The binder covered a surface of helices, loops and short stretches of strand on its target, a gamma-glutamylcyclotransferase AIG2-like domain-containing protein from Myxococcia. Leucines and aromatic side chains lay there among glutamates. The binder was a 93-residue minibinder. Every structure and binding outcome described here was computed, and none was measured.

Target sequence: MKRALDWIALYGSLMRGLGGMNSLGISDRMRYVGPCICAGELFDLGGYPGLRLGEARVVGELYAILDPQVLEILDEFEGFDPERPRESLYLRERTDLIDPPQMRAWVYRYNHVPDARARIGSGDWRAHLHSRSGT

Starting binder: MKKIDLEELKEALREAAKKALKGGKSEEYKAKARIEFKKEIGFLYAAFKDKPEKREKFRKIAKKINKLAYAESEEEIEEILDEIEKEMKEILE

The two are predicted to dock like this:
């Protein structure tokens, strides 16, 4: 018998307190594990962040997937089509997290080249939203 | 539940879809339109967060919204928008 534990790192609108996971109706099918750091760069795509894999640090949240059908809902929302990867808005890939170390998790990375000027230097979407809403 | 202005929704989707259409076969232009659609889709999901019985219908509408990025003419854009409006009216009451 094969047992698989699936982990996903979320760095955008689906994080706690930002409303996206609840709006999709999937909060009870995933379990918050704790904070995480993804390896890459973060970009403001115009209301949604995009991750490009790399060596910098992106602040995220780690979740256990309790119901694997949630990935179908997330793939639709993120625009990932495994049959047409070149046409996907984001790609879902496993990647090694910087923190926790040696943890592999699913991540949605942006599939296109973002404007370099849209880079979020902090790598922190939540902090980026707060800085845009006021001083 | 917040009131949704269907004409404002259609116009936002139309403007983004026309930009994708002008980009021809460019996947970059389609991606830019899909980010704009994602904002509208996210707003709709948030507006109906306390209506779980409607989520599956919204998922189907969201898929139709995203097809606007691949419309091959302005006529096709308007056809898809009319279908979206019809389905949204059924949901909104």
């Amino acid at each position: 018998m094969k047992r698989a534990l699936d982990w996903i790192a979320l760095y955008g609108s689906l994080m706690r307190g930002l409303g996206g996971m609840n709006s999709l109706g999937i909060s009870d099918r995933m379990r918050y594990v704790g904070p995480c750091i993804c390896a890459g760069e973060l970009f403001d795509l115009g209301g949604y962040p995009g991750l490009r894999l790399g060596e910098a640090r992106v602040v995220g949240e780690l979740y256990a997937i309790l119901d694997p059908q949630v990935l179908e809902i997330l793939d639709e929302f993120e625009g990932f089509d495994p049959e047409r990867p070149r046409e996907s808005l984001y790609l879902r890939e496993r990647t090694d997290l910087i923190d926790p170390p040696q943890m592999r998790a699913w991540v949605y990375r942006y599939n296109h080249v973002p404007d370099a000027r849209a880079r979020i230097g902090s790598g922190d979407w939540r902090a980026h939203l707060h800085s845009r809403s006021g001083t | 539940m917040k009131k949704i202005d269907l004409e404002e929704l259609k116009e936002a989707l139309r403007e983004a879809a026309k930009k994708a259409l002008k980009g021809g076969k460019s996947e970059e232009y389609k991606a830019k339109a899909r980010i704009e659609f994602k904002k509208e889709i996210g707003f709709l999901y948030a507006a109906f967060k306390d209506k779980p019985e409607k989520r599956e219908k919204f998922r189907k509408i969201a898929k139709k919204i995203n097809k606007l990025a691949y419309a091959e003419s302005e006529e096709e854009i308007e056809e898809i928008l009319d279908e979206i409006e019809k389905e949204m009216k059924e949901i909104l009451e």

Each candidate was made from the parent sequence, the best design up to that point. Substitutions always refer to the binder.

## Candidate 1

Predicted binding to the target, given E27Y, I35Y and A46L, dropped sharply. In the parent, I35 on the second helix rested against target L45 and L89, while binder E27 and A46 only grazed the surface. The candidate could not be placed reliably on the target. Tyrosine may have been too bulky at position 35, but the three effects could not be separated.

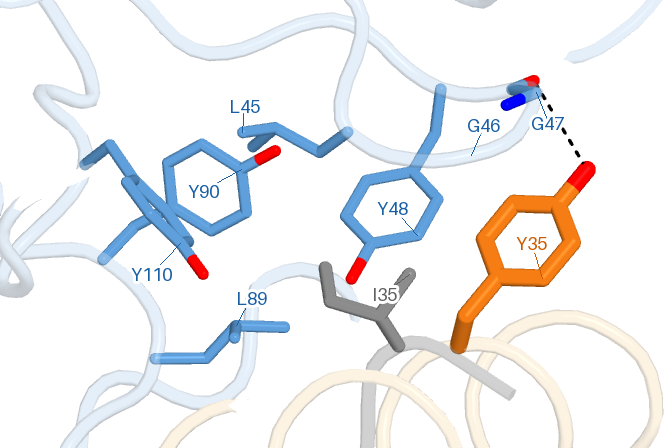
I35Y near target L45, Y48, L89 and Y110, with the old side chain gray, the new one orange and target residues blue. Throughout, dashed lines are the polar contacts of just the one model drawn; the text goes by what most predictions agree on, which may be fewer bonds.

## Candidate 2

Entry — E27F, R34H and K38S, binder against the target: a large predicted regression from the parent sequence. Binder R34 had hydrogen-bonded to the backbone of target E87. Binder K38 had lain against target Y48 and F77 and formed a salt bridge with E78, using both its hydrocarbon stem and its charged tip. No dependable complex emerged, possibly because serine could do neither job.

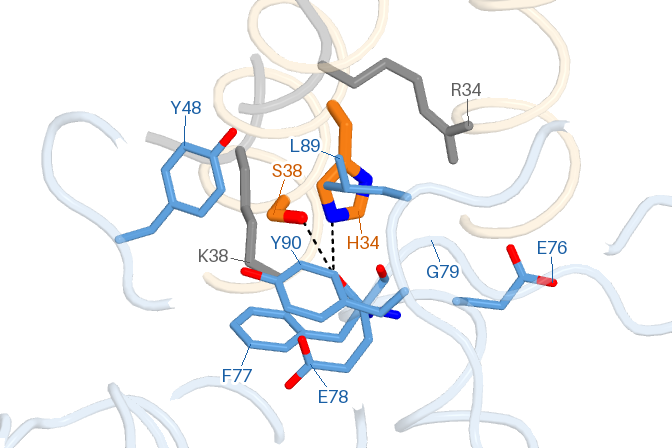
R34H and K38S with target Y48, F77, E78 and L89.

## Candidate 3

Tried K39G and Y45F; binding to the target dropped, per model. Glycine gave up most of the contact between binder K39 and target Y48, and binder K38 lost its backbone hydrogen bond to that tyrosine. F45 kept target L24 and added I73, but the extra packing brought no net benefit.

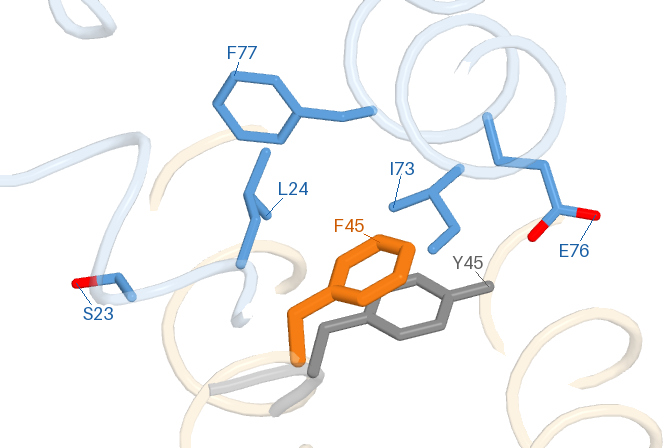
Y45F near target L24, I73 and F77, with the old binder superimposed on the new pose.

## Candidate 4

The A46S variant was predicted to bind the target about as well as the parent sequence. Alanine and serine both merely brushed target S23, so the added hydroxyl apparently contributed little. The starting design remained the parent.

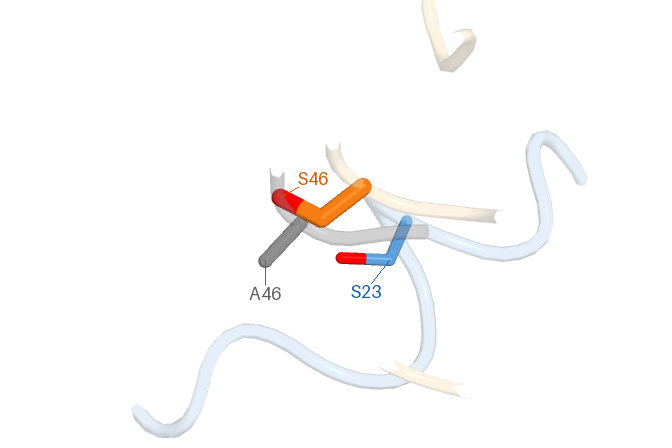
A46S beside target S23.

## Candidate 5

Modelled binding, given K38R and K39H, fell steeply. R38 kept the salt bridge to target E78 and the packing against Y48 and F77, but lost the hydrogen bond to the F77 backbone. H39 stayed on target Y48, also met G47 and bonded to the G46 backbone. These modest shifts did not explain so large a loss.

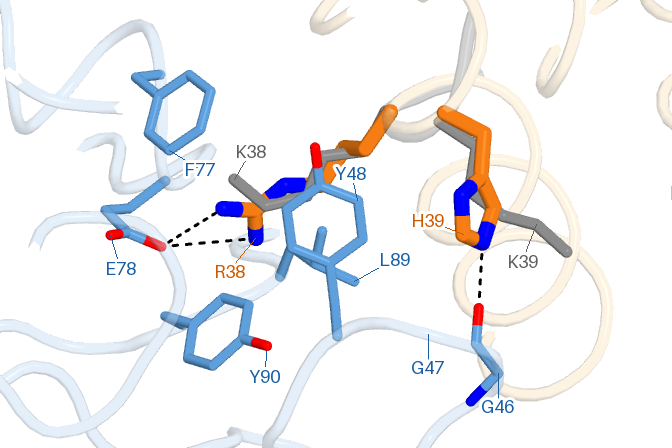
K38R and K39H with target G46, Y48, F77 and E78.

## Candidate 6

Entry — A31L and R34Q: a large computed regression from the parent sequence. Q34 preserved the arginine's contacts with target E87 and L89. Binder A31 had sat against target H112, whereas leucine only skimmed it, and farther away binder R59 lost its salt bridge to target E76. A larger residue at 31 may have displaced the helix, although that substitution was not tested alone.

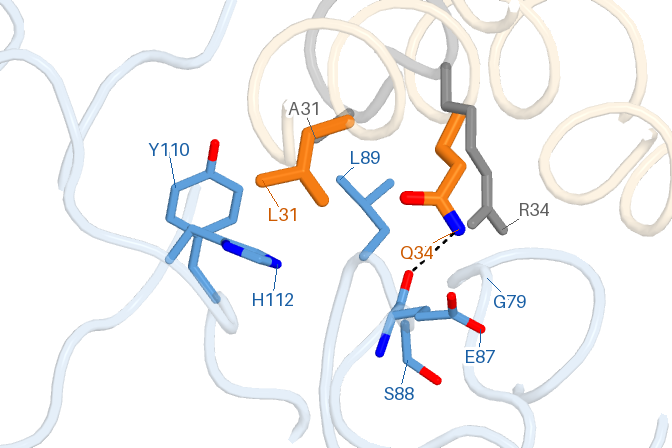
R34Q and A31L with target E87, L89, Y110 and H112.

## Candidate 7

Tried Y45F alone; binding dropped, per model. The tyrosine had leaned on target L24, and phenylalanine reached I73 and F77 as well. Removing the hydroxyl was therefore unfavorable in this parent, for reasons the contacts did not reveal.

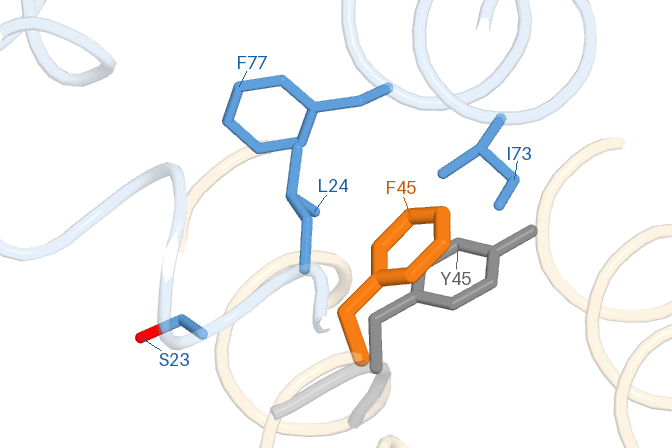
Y45F near target S23, L24, I73 and F77, with the old binder overlaid on the new pose.

## Candidate 8

The I35R variant was expected to bind far less avidly than the parent sequence. Arginine still touched target L45 and L89 and added hydrogen bonds to Y110 and the L45 backbone. However, binder K38 lost its hydrogen bonds with target Y48 and F77. Placing a long, charged side chain between leucines probably cost more than the new bonds returned.

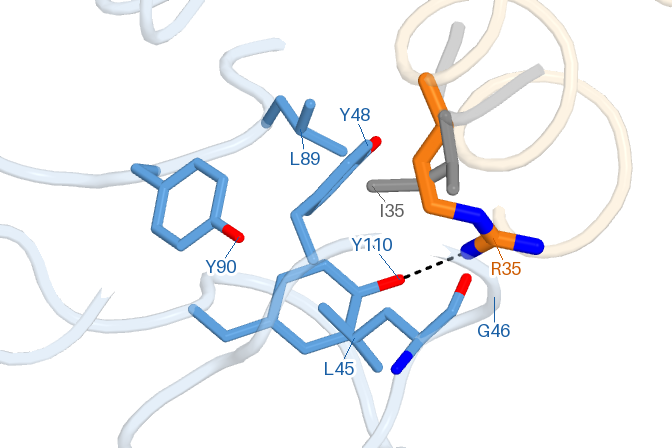
I35R among target L45, Y48, L89 and Y110.

## Candidate 9

Predicted binding, given I35L and A46S, rose. Leucine held the contacts with target L45 and L89 and extended to Y110, while S46 still only grazed target S23. Binder K63 gained a salt bridge to target E76, and binder K39 came off target Y48. Since A46S alone had been neutral, the likelier cause was leucine, equally nonpolar but branched differently from isoleucine. Both substitutions entered the parent sequence.

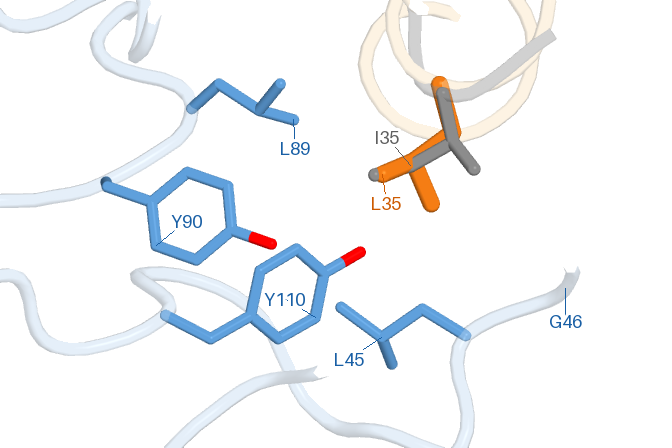
I35L among target L45, L89 and Y110.

## Candidate 10

Entry — L35V, K38W and K63H: a severe predicted regression from the parent sequence. The model found no trustworthy binding arrangement. The substitutions shortened the side chain facing target L45, L89 and Y110 and removed the lysines paired with target E78 and E76. Any of these could have contributed.

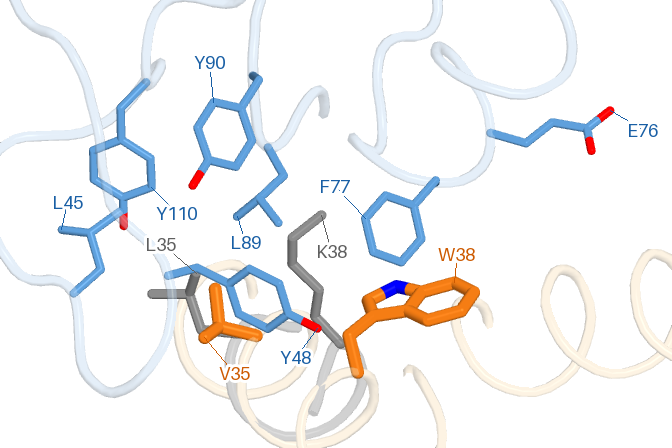
K38W and L35V superimposed on the parent's pose, near target L45, Y48, F77 and L89.

## Candidate 11

Tried R55Y; binding rose, per model. On the third helix, R55 had rested against target L24 and G25. Tyrosine instead hydrogen-bonded to the backbone of target L24 and lay against I73, suggesting that a ring with a polar tip suited this partly nonpolar edge. Nearby, binder S46 and K49 gained hydrogen bonds to target S23 and N22, respectively. R55Y was carried forward.

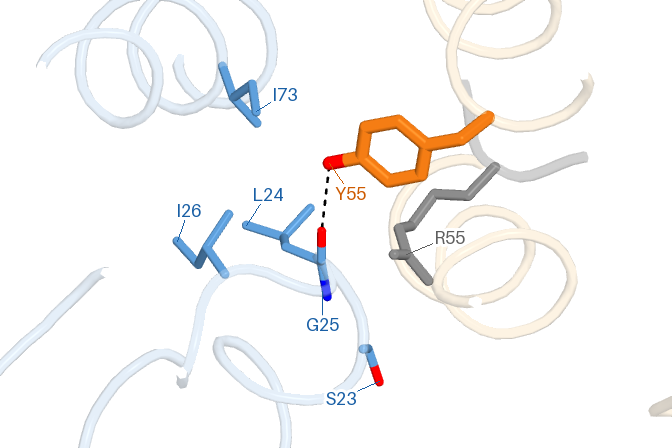
R55Y with target L24, G25 and I73.

## Candidate 12

The variant with Y45F, N66Y and K67R was predicted to bind more avidly than the parent sequence. Binder N66 had made no lasting contact, but tyrosine reached target F77, E78 and G79 and hydrogen-bonded to the F77 backbone. F45 added target I73, and R67 only brushed target R84. Binder R34 also gained hydrogen bonds to target S88 and H112, though some other second-helix contacts were lost.

Because Y45F alone had been unfavorable earlier, N66Y was the most plausible contributor, but no candidate isolated it. All three substitutions were kept.

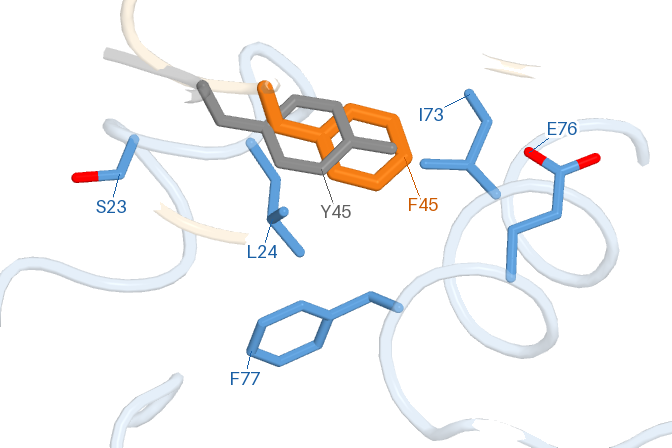
Y45F with target L24, I73 and F77.

## Candidate 13

Computed binding, given L21I, R34S and K39D, stayed level. Binder position 21 lay away from the interface. S34 still touched target L89 but lost the arginine's hydrogen bonds to E87, S88 and H112, while D39 added one to target Y48. The bonds from R34 thus appeared dispensable, at least in this combination. The parent was unchanged.

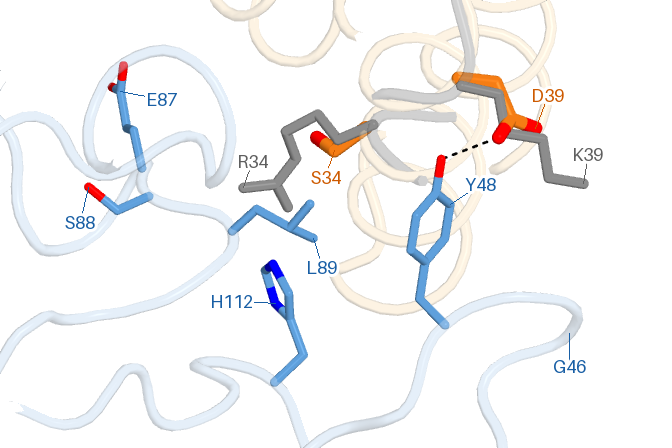
R34S and K39D with target Y48, E87, L89 and H112.

## Candidate 14

Entry — K39D and E87L: a large modelled regression from the parent sequence. D39 again bonded to target Y48. The binder's own position 87, on the fourth helix, made no sustained target contact before or after. Elsewhere, binder Y55 lost its hydrogen bond to target L24, and binder E56 came close to the like-charged target E72, hinting at an indirect shift in the fit.

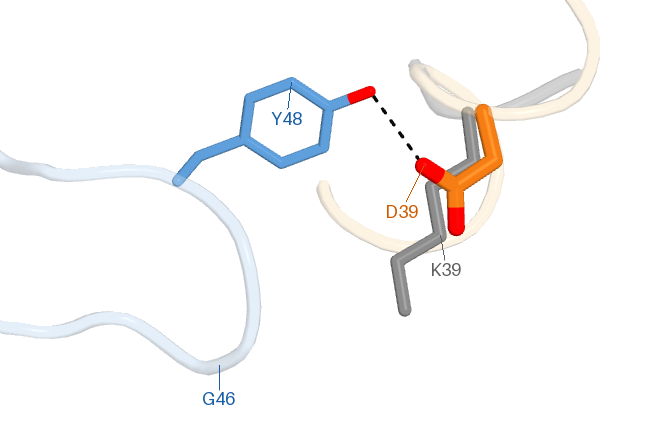
K39D beside target G46 and Y48.

## Candidate 15

Tried K39D alone; binding held steady, per model. Aspartate lay against target Y48 as lysine had, and its added hydrogen bond brought no evident gain, so it was not adopted. This pointed to E87L, alone or together with K39D, as the source of the previous loss, perhaps through an effect on the binder's own fold.

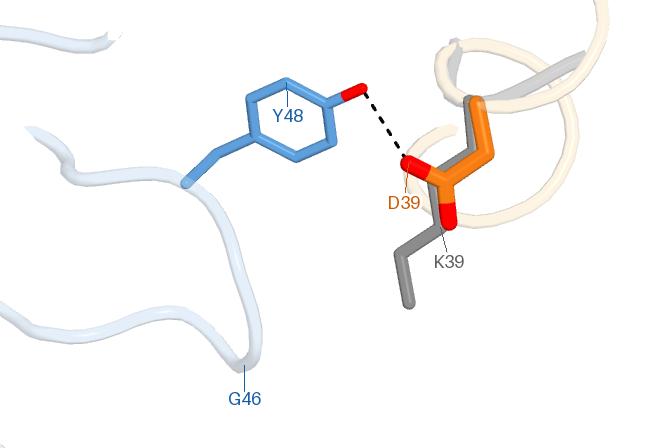
K39D with target G46 and Y48.

## Candidate 16

The variant with A31G and K63R was expected to bind less avidly than the parent sequence. R63 formed a salt bridge with target E76, where lysine had only skimmed D81. Glycine loosened the contact with target H112, and binder R34 lost its hold on target S88 and L89. Losing alanine's methyl group and helical preference may have outweighed the new charge pair.

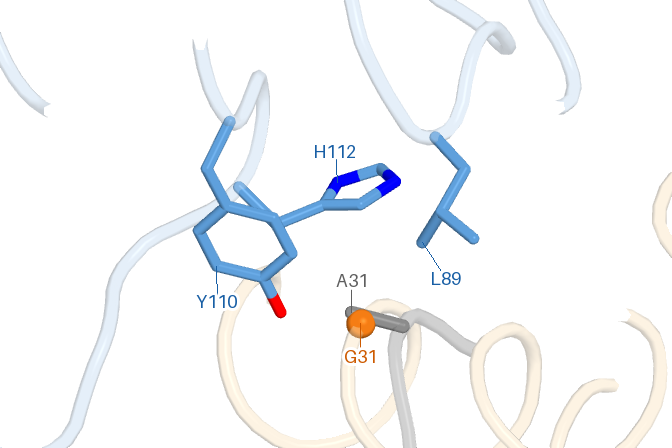
A31G near target L89, Y110 and H112.

## What the predictions favored

Candidate 12 was the best design, with a confidently modelled interface and far better predicted binding than the start. It carried I35L, Y45F, A46S, R55Y, N66Y and K67R.

Final binder: MKKIDLEELKEALREAAKKALKGGKSEEYKAKARLEFKKEIGFLFSAFKDKPEKYEKFRKIAKKIYRLAYAESEEEIEEILDEIEKEMKEILE

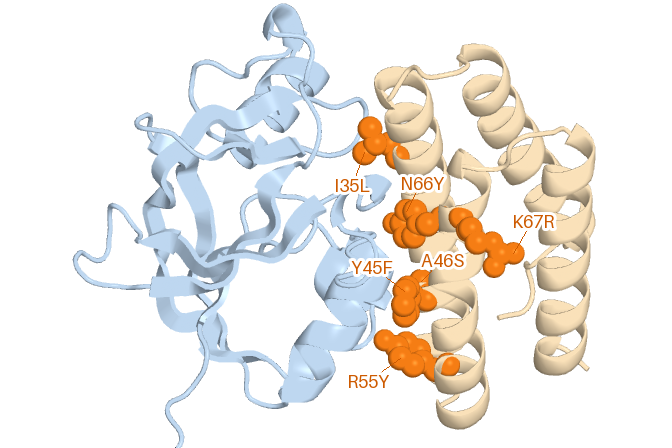
The final complex, with the target pale blue, the binder pale orange and side chains that differ from the start as orange spheres.

The binder's second and third helices carried the interface. On the second, the predictions favored a small alanine at 31 against target H112, a nonpolar leucine at 35 between target L45 and L89, and lysine at 38 across target Y48 and F77, paired with E78. Binder position 45 presented a ring to target L24, though phenylalanine was never shown to beat tyrosine. On the third helix, the favored design had tyrosines at 55 and 66, each combining packing with a hydrogen bond to the target backbone, and R59 opposite target E72 and E76.

Serine at binder positions 34 and 46 and aspartate at 39 could be tolerated. The predictions argued against arginine at 35. Less directly, since these came in combinations, they also disfavored tyrosine or valine at 35, leucine or glycine at 31, every tested replacement of K38, and leucine at binder position 87. Extra contacts alone did not ensure better predicted binding.